Interviewer: What chemical problem does this site pose for a binder?

Designer: The target, a response regulator transcription factor from Actinomycetota, presents a hydrophobic patch alongside several arginines and a lysine. Our helical minibinder of 87 residues has to cover the greasy surface while giving nearby charges and exposed backbone suitable partners. All structures and binding effects here are computed rather than measured.

Interviewer: The target sequence is: MSSAFGPAVQDDETGDSTPAVIRVVIAEDHGVVADGIATMLSFEEDLDVLSIVDSGEDLVSAVRTHQPDVALVDINLVGMDGLTAVRTLNRENTPTRAMALTMFTDHDTVTRAVAAGVAGYLPKNVRRQELVQAVRAVAAGKGFLHPDVTRPFLDRVGPISSHSGITPLSEREQEVLEELAKGSSTREIASELGLGDETVKSHLSRIYQKLRAQDRVQAVVIAMRHGLVQ

The starting binder, our initial baseline, is: MSKREERKQKIQKKYEASLKKFKAEGFAEEILDLFDDWAGDMYDILDEFVNEGASDAALDNWVETFDNSAELMKQIGRAFAEALAAQ

Here is the predicted structure of the unmutated complex.
């Protein structure tokens, strides 16, 4: 019996580095929820909550200051909302990866969050183990979708809704349709909604397809018939 | 045509190609509507960035963000397809 290993530094940066501490910022304007999330993360030695903020503006400032690995973002913040903050961070090319938190979702909320550039999407009532798993996955450069985000979609389209005959419009498509029904031109719609002309045309094409309308007049008539506009 | 408008058009073509691929995978109409809504939101954000004078570097980074968003949308579409099949 003779082999003794002295202490040695085993770490190097080539390919198999020791996992870094994951630095986290939380943006949530409900203090009890924010404290609950921070507490759930605090049990993990590889997670460090650097700051808790309650607005989109303060989230952007905290990310600039701390440069966290992950931002947990309530999408319904007061002031600058959380998705606007995520878009701002992406516009600034920040390496921080955002994860959206929500109480309840409809499919419009999920698609807006994904389009804003979140890397993960979670309900606020997520269990600690799932929250930790999601934070680690996103910090590692992966996407994370919690399975419960499908529930609002299923509730909306459930078995009885298969008889509706009209494909639901998105929130933006509804706004475009409402302007169309007022008699606005494509250019006027673009100006009113802050969109490009080609974007409005894309929404109109999808509205016509969903309503099975051949033109503007028919789309407005069908929309009135189905109670989508006044 | 300005350099910014050319870049915007390249990004829009990437959105159209991804949407076409999603539609070709045979998803149920309800899930295809989800992809259409996502594409609309991506167009709106691109317009916002261009209208507000985003730099070329920011637009190039938005192209990378689009790739991540498209991957997450695939995961969402598959999760919804599995949930619908289980009904």
């Amino acid at each position: 019996m003779s082999s003794a290993f002295g202490p040695a530094v085993q770490d190097d940066e080539t390919g198999d580095s020791t996992p870094a501490v994951i630095r986290v910022v939380i943006a949530e304007d409900h203090g009890v929820v924010a404290d609950g999330i921070a507490t759930m993360l605090s049990f993990e030695e590889d997670l460090d909550v650097l700051s808790i903020v309650d607005s989109g503006e303060d989230l952007v400032s905290a990310v600039r200051t701390h440069q966290p690995d992950v931002a947990l973002v309530d999408i319904n913040l007061v002031g600058m909302d959380g998705l606007t903050a995520v878009r701002t961070l992406n516009r600034e090319n920040t390496p921080t990866r955002a994860m959206a938190l929500t109480m309840f979702t409809d499919h419009d909320t999920v698609t807006r969050a994904v389009a804003a550039g979140v890397a993960g999407y979670l309900p606020k009532n997520v269990r600690r183990q799932e929250l930790v798993q999601a934070v680690r996955a996103v910090a590692a450069g992966k996407g994370f979708l919690h399975p419960d985000v499908t529930r609002p979609f299923l509730d909306r389209v459930g078995p009885i809704s298969s008889h509706s005959g009209i494909t639901p419009l998105s929130e933006r498509e509804q706004e475009v349709l409402e302007e169309l029904a007022k008699g606005s031109s494509t250019r006027e719609i673009a100006s009113e909604l802050g969109l490009g002309d080609e974007t409005v045309k894309s929404h109109l094409s999808r509205i016509y397809q969903k309503l099975r309308a051949q033109d503007r007049v028919q789309a407005v008539v069908i929309a009135m018939r189905h109670g989508l506009v006044q | 045509m300005s350099k910014r408008e050319e870049r915007k058009q390249k990004i829009q073509k990437k959105y159209e190609a991804s949407l076409k691929k999603f539609k070709a995978e045979g998803f149920a109409e309800e899930i295809l509507d989800l992809f259409d809504d996502w594409a609309g939101d991506m167009y709106d954000i691109l317009d916002e960035f261009v209208n507000e004078g985003a730099s070329d570097a920011a637009l190039d980074n938005w192209v990378e963000t689009f790739d991540n968003s498209a991957e997450l949308m695939k995961q969402i579409g598959r999760a919804f397809a599995e949930a619908l099949a289980a009904q």

Each step mutates the baseline, the best binder so far. Should p.Glu30Lys bind worse than it?

Designer: Yes, it is predicted to bind worse. The binder's Glu30, in helix 2, rests against target Phe153 and Val157, while the lysine variant has no reliable placement. Reversing the charge may be unfavorable near a basic surface, but that is an inference.

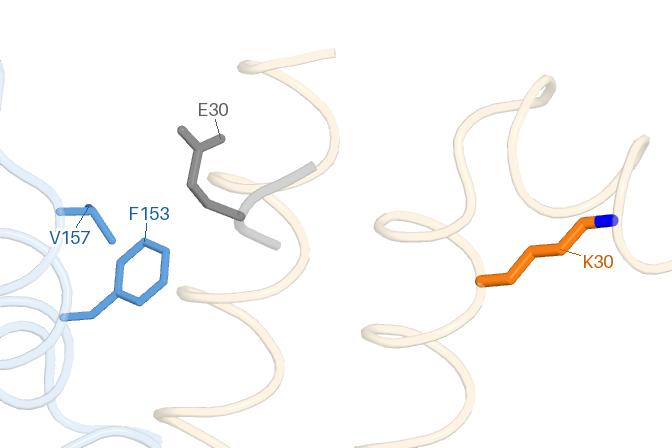
The p.Glu30Lys variant overlaid on the baseline pose, with the old side chain gray, the new one orange, and target Phe153 and Val157 blue. Each close-up shows one of several predicted models, with close polar atoms joined by dashes; the text follows the consensus of the predictions, so the two can differ.

Interviewer: Where does p.Asp33Tyr with p.Glu48Tyr stand relative to the baseline?

Designer: Behind it, in the prediction. On binder helix 2, Asp33 touches target Thr167, and Glu48 forms a salt bridge with target Arg87. Tyrosine cannot replace that charge pairing, but the variant's pose is uncertain, and neither mutation can be blamed alone.

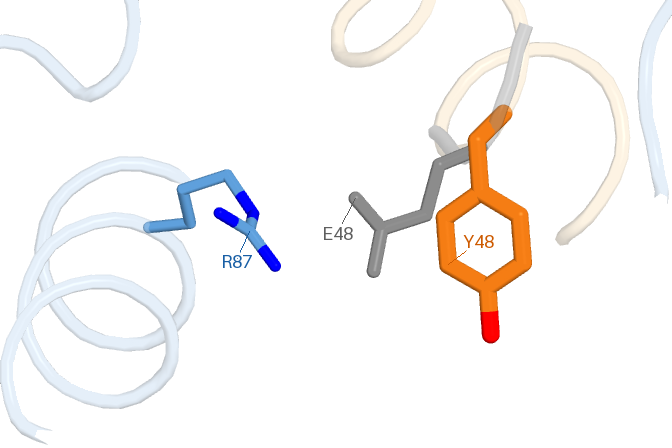
The p.Glu48Tyr mutation overlaid on the baseline pose, beside target Arg87.

Interviewer: True or false: p.Asp36Glu weakens binding.

Designer: False; predicted binding barely shifts, and the baseline stays. The binder's Asp36, in helix 2, lies against target Arg206 with a backbone hydrogen bond, whereas glutamate only grazes it. Keeping the negative charge may be enough here.

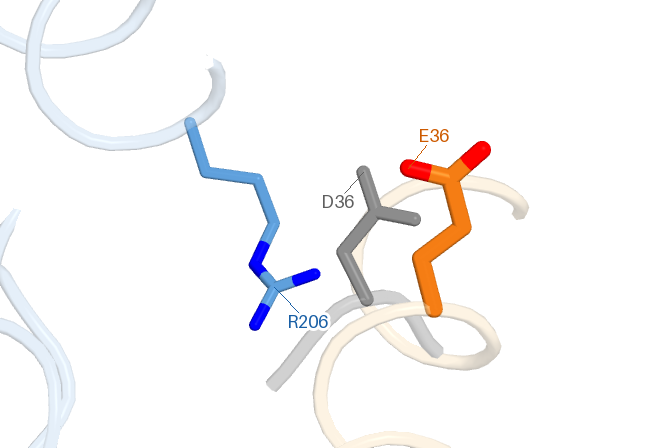
The p.Asp36Glu mutation beside target Arg206.

Interviewer: How does p.Leu72Ala change affinity?

Designer: It probably lowers it, according to the model. The binder's Leu72, in helix 3, sits against target Val114 in the hydrophobic patch. No dependable pose emerges for alanine, but its single methyl would plausibly leave that surface poorly covered.

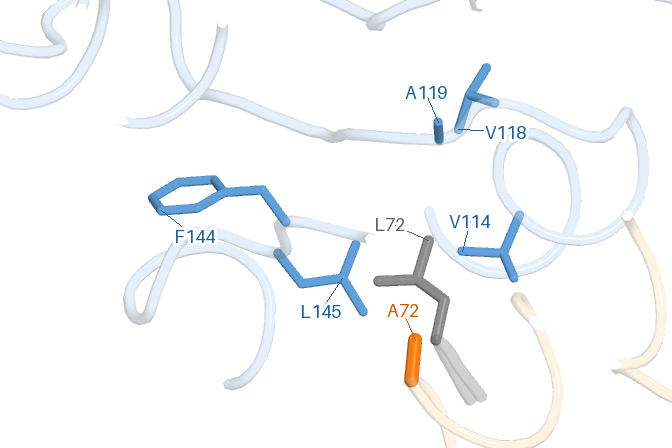
The p.Leu72Ala mutation with target Val114, Val118, Ala119, Phe144 and Leu145.

Interviewer: Should p.Gly40Ala bind worse than the baseline?

Designer: No, it is predicted to bind better, and it is carried forward. Gly40, in binder helix 2, skims target His203 and Arg206, and alanine is just as lightly engaged with target Ser202 and His203. Nearby, binder Asp36 gains a salt bridge to target Arg206, while binder Asp41 loses hydrogen bonds. These contacts do not clearly explain the gain; alanine may steady the helix better than flexible glycine.

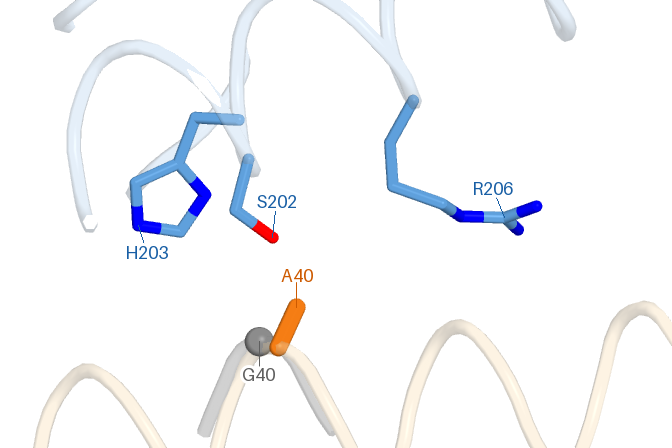
The p.Gly40Ala mutation with target Ser202, His203 and Arg206.

Interviewer: Where does p.Asp47Glu with p.Leu72Tyr stand?

Designer: Behind the baseline in predicted binding. In binder helix 2, Asp47 hydrogen-bonds to target Thr199 and the Gly196 backbone, and the longer glutamate loses both bonds. In helix 3, Tyr72 keeps the contact with target Val114, adds Phe144, and hydrogen-bonds to the target backbone at Tyr121 and Phe144. Packing on target Arg87 also diminishes. New bonds evidently need not mean a net gain, though the mutations' separate effects are unknown.

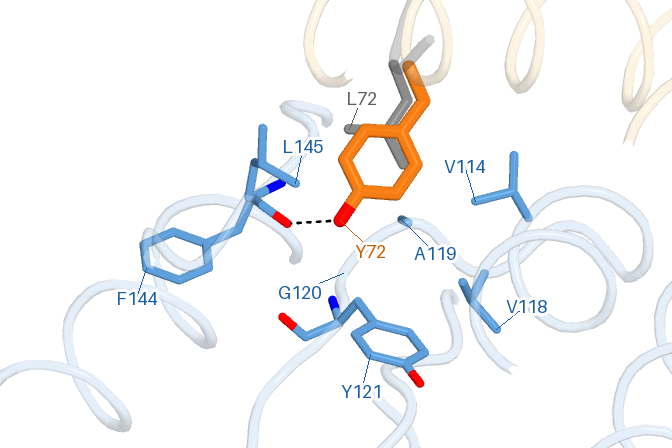
The p.Leu72Tyr mutation with target residues including Val114, Tyr121 and Phe144.

Interviewer: True or false: p.Leu34Pro with p.Trp38Ala makes a weaker binder.

Designer: True, it is predicted to be far weaker. In binder helix 2, Leu34 contacts target Thr111 and Phe153, while Trp38 covers target Thr111, Val114 and Ala115. The variant cannot be placed with confidence. Proline tends to break helices and alanine removes most of a large hydrophobic side chain, so either or both could be responsible.

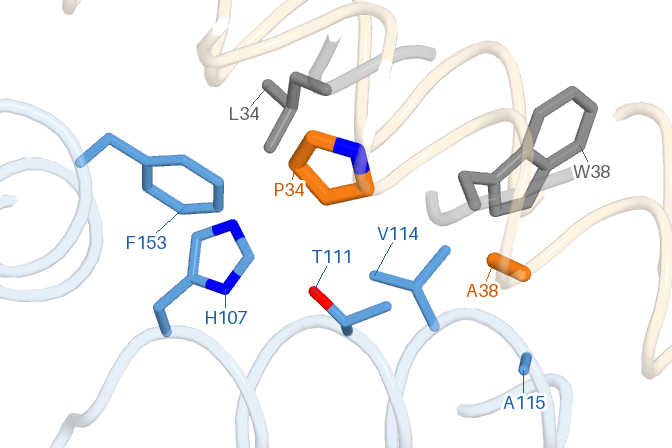
The p.Leu34Pro and p.Trp38Ala mutations with target His107, Thr111, Val114, Ala115 and Phe153.

Interviewer: How does p.Trp38Met with p.Phe80Tyr change affinity?

Designer: The pair raises predicted affinity and joins the baseline. The binder's Met38 keeps tryptophan's contacts with target Val114 and Ala115 but gives up Thr111. In binder helix 3, Phe80 touches target Phe153, whereas Tyr80 also reaches Leu154 and Val157, hydrogen-bonding to the latter's backbone. A flexible methionine may fit more easily, and tyrosine may extend the covered surface, but the credit belongs to the pair.

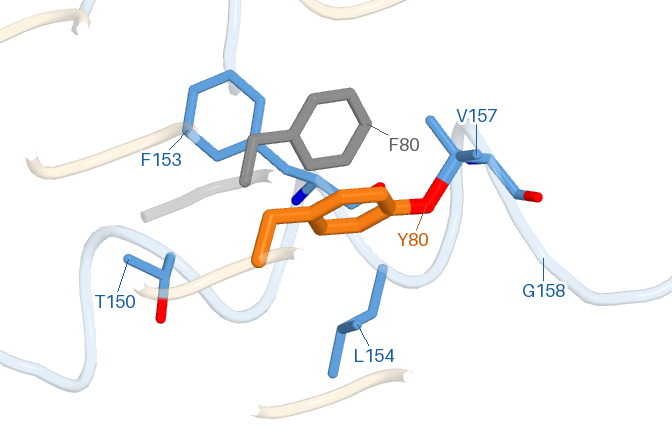
The p.Phe80Tyr mutation with target residues including Phe153, Leu154 and Val157.

Interviewer: Should p.Ala79Tyr bind worse than the baseline?

Designer: No, it is predicted to bind far better, and it becomes the baseline. Ala79, in binder helix 3, touches target Thr150. Tyrosine instead lies against target Leu145 and Pro147 and hydrogen-bonds to the Leu145 backbone. Its ring and hydroxyl seem well matched to a spot where nonpolar side chains adjoin an available backbone group. The binder's Trp62 also gains contact with target Gly117.

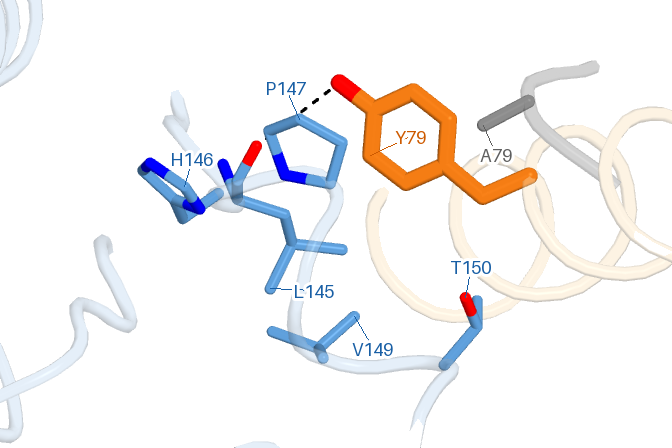
The p.Ala79Tyr mutation with target residues including Leu145, Pro147 and Thr150.

Interviewer: Where does p.Leu34Ala stand?

Designer: Level with the baseline in the prediction, so leucine stays. Either side chain reaches target Phe153, and in the variant binder Ile31 touches it too, perhaps compensating. Bulk at position 34 looks dispensable on this baseline, which suggests that the earlier step with proline involves more than losing leucine.

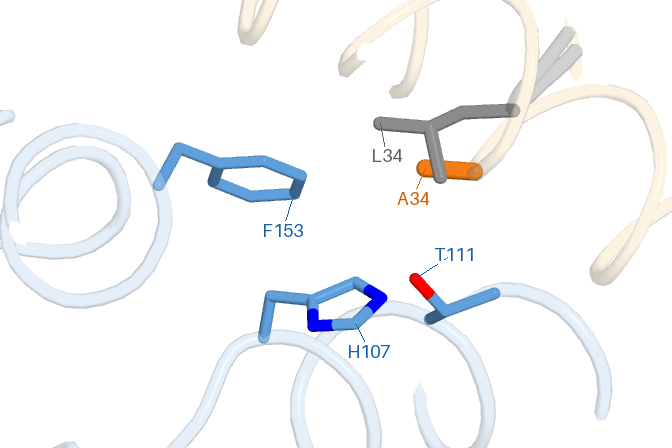
The p.Leu34Ala mutation with target His107, Thr111 and Phe153.

Interviewer: True or false: p.Thr65Ser with p.Tyr79Thr weakens binding.

Designer: True, modelled binding is far weaker. Thr65, in binder helix 3, only brushes target Gly117, and serine has no lasting contact. The binder's Thr79 touches target Thr150 but loses tyrosine's hydrogen bond and packing at Leu145 and Pro147, and the binder shifts position. Losing tyrosine is the likelier cause, although this step does not isolate it.

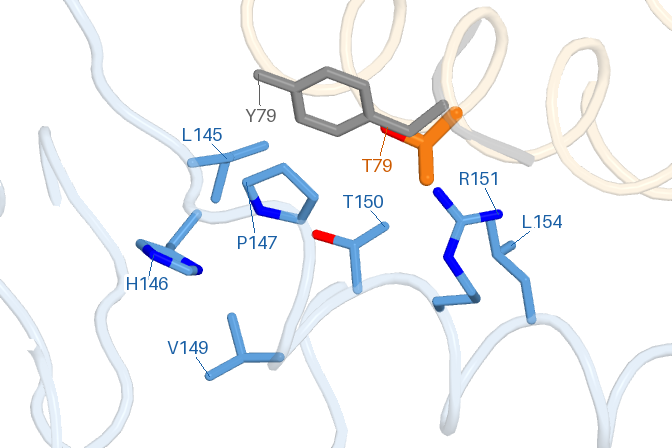
The p.Tyr79Thr mutation with target residues including Leu145, Pro147 and Thr150.

Interviewer: How does p.Tyr79Trp change affinity?

Designer: It lowers predicted affinity sharply. Tryptophan still touches target Leu145 and adds Thr150, but the backbone hydrogen bond and the Pro147 contact disappear. A large aromatic ring is apparently not enough: tyrosine's shape and the placement of its hydroxyl may both matter.

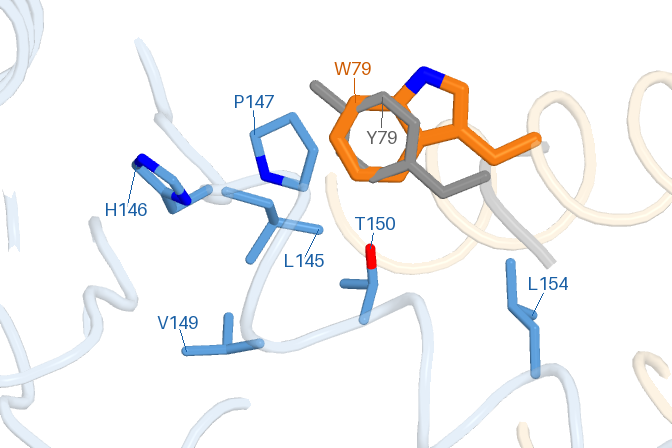
The p.Tyr79Trp mutation with target residues including Leu145, Pro147 and Thr150.

Interviewer: Should p.Met38Trp with p.Asn61Leu bind worse than the baseline?

Designer: Yes, far worse by prediction. The binder's Met38 covers target Val114 and Ala115, and its Asn61, in helix 3, hydrogen-bonds to target Asn93. Leucine's side chain cannot make that bond, and the returning tryptophan may fit less well. With no trustworthy pose and both mutations made together, the cause stays open.

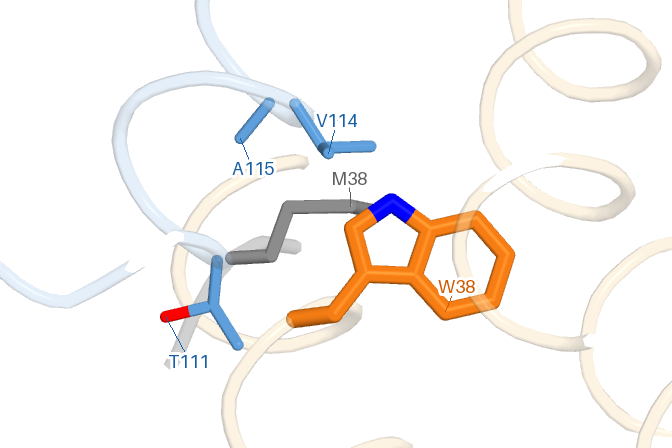
The p.Met38Trp mutation with target Thr111, Val114 and Ala115.

Interviewer: Where does p.Asp33Phe stand?

Designer: Level with the baseline in computed binding, so it is not kept. The binder's Asp33 now rests against target Lys210. Phenylalanine keeps that contact and adds target Thr167, so covering more surface here brings no evident benefit.

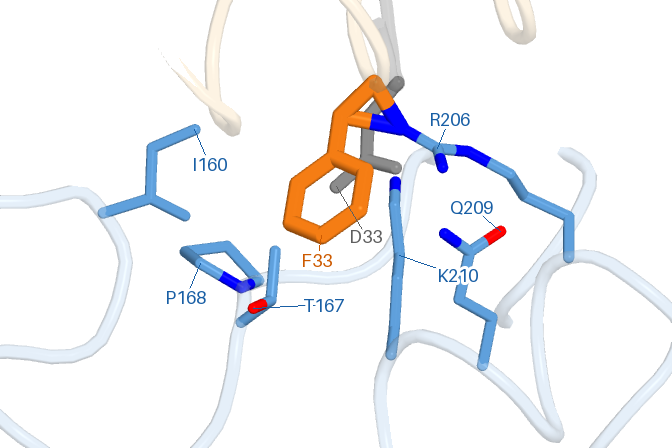
The p.Asp33Phe mutation with target residues including Thr167 and Lys210.

Interviewer: True or false: p.Glu30Tyr makes a weaker binder.

Designer: False; expected binding hardly moves, and glutamate stays. The binder's Glu30 touches target Val157, while tyrosine lies against target His107 and Phe153. A negative charge seems unnecessary here, so lysine's earlier penalty may reflect the added positive charge, although the baselines differ.

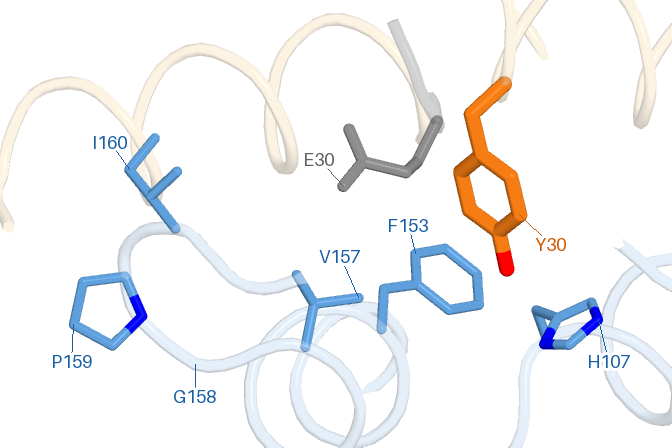
The p.Glu30Tyr mutation with target residues including His107, Phe153 and Val157.

Interviewer: How does p.Thr65Lys with p.Tyr79Trp change affinity?

Designer: It is predicted to lower it greatly. In the baseline, binder Thr65 is at the fringe of the interface and binder Tyr79 engages target Leu145 and Pro147; the variant has no convincing pose. Tryptophan alone already carries a large predicted penalty, so this says little about lysine.

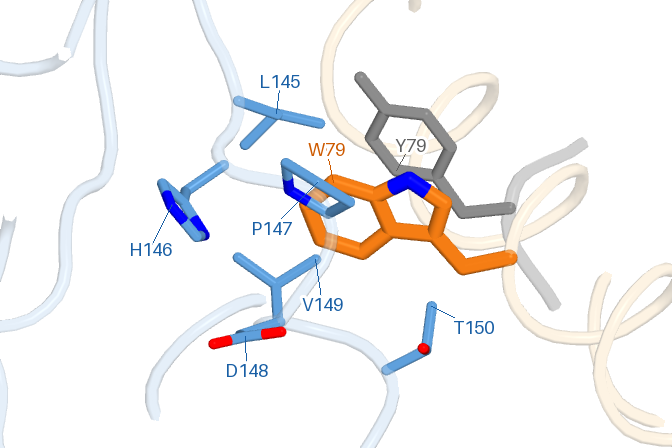
The p.Tyr79Trp mutation overlaid on the baseline pose, with target residues Leu145 through Thr150.

Interviewer: Should p.Asp33Gln bind worse than the baseline?

Designer: No, it is predicted to bind about the same, and aspartate stays. Both side chains lie against target Lys210. Elsewhere, binder Asp36 gains a salt bridge to target Arg206 while binder Glu48 loses its bridge to target Arg87. As with phenylalanine, the charge at position 33 appears optional.

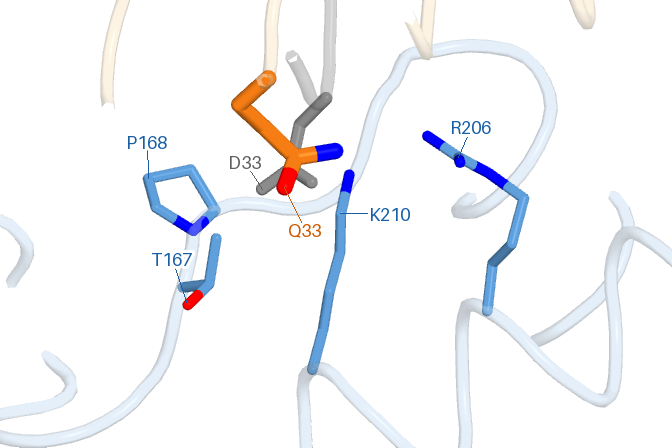
The p.Asp33Gln mutation with target Thr167, Pro168, Arg206 and Lys210.

Interviewer: Which design ranks best overall?

Designer: The one carrying p.Trp38Met, p.Gly40Ala, p.Ala79Tyr and p.Phe80Tyr. It is predicted to bind far better than the start, with a confidently modelled interface.

Its sequence is: MSKREERKQKIQKKYEASLKKFKAEGFAEEILDLFDDMAADMYDILDEFVNEGASDAALDNWVETFDNSAELMKQIGRYYAEALAAQ

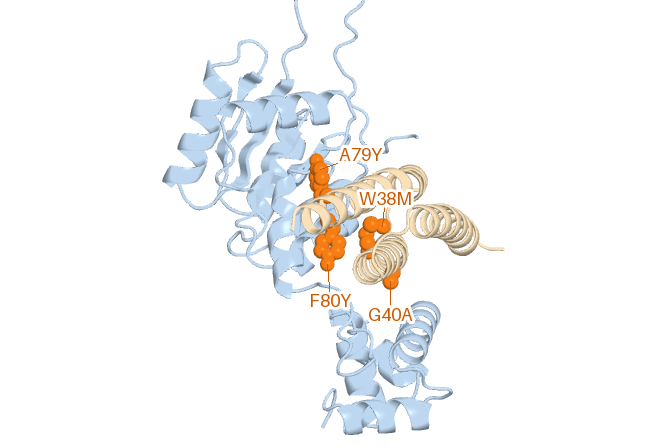
The whole final complex, with the target pale blue, the binder pale orange, and side chains that differ from the start as orange spheres.

Interviewer: What does this target want from a binder?

Designer: Most clearly, the predictions favor tyrosine at binder position 79, lying against target Leu145 and Pro147 and bonding to the backbone. They favor leucine over alanine at 72, by target Val114, and alanine over glycine at 40, possibly for helix stability. The binder's Met38 and Tyr80 are favored as a pair. In the final model Tyr80 covers target Phe153 and Leu154 without its earlier hydrogen bond, so that bond is a doubtful thing to design around.

Around this hydrophobic core, the modelled binder pairs Asp44, Glu48 and Glu52 with target Arg172, Arg87 and Arg91, respectively, and binder Asn61 bonds to target Asn93, though no step isolates their contributions. Binder positions 30, 33 and 34 are more forgiving, accepting tyrosine at 30, phenylalanine or glutamine at 33, and alanine at 34.

The predictions argue against lysine at 30, alanine at 72 and especially tryptophan at 79. Combined mutations also counsel caution over threonine at 79, proline within helix 2, alanine at 38, and disturbing the binder's polar contacts at 47, 48 and 61.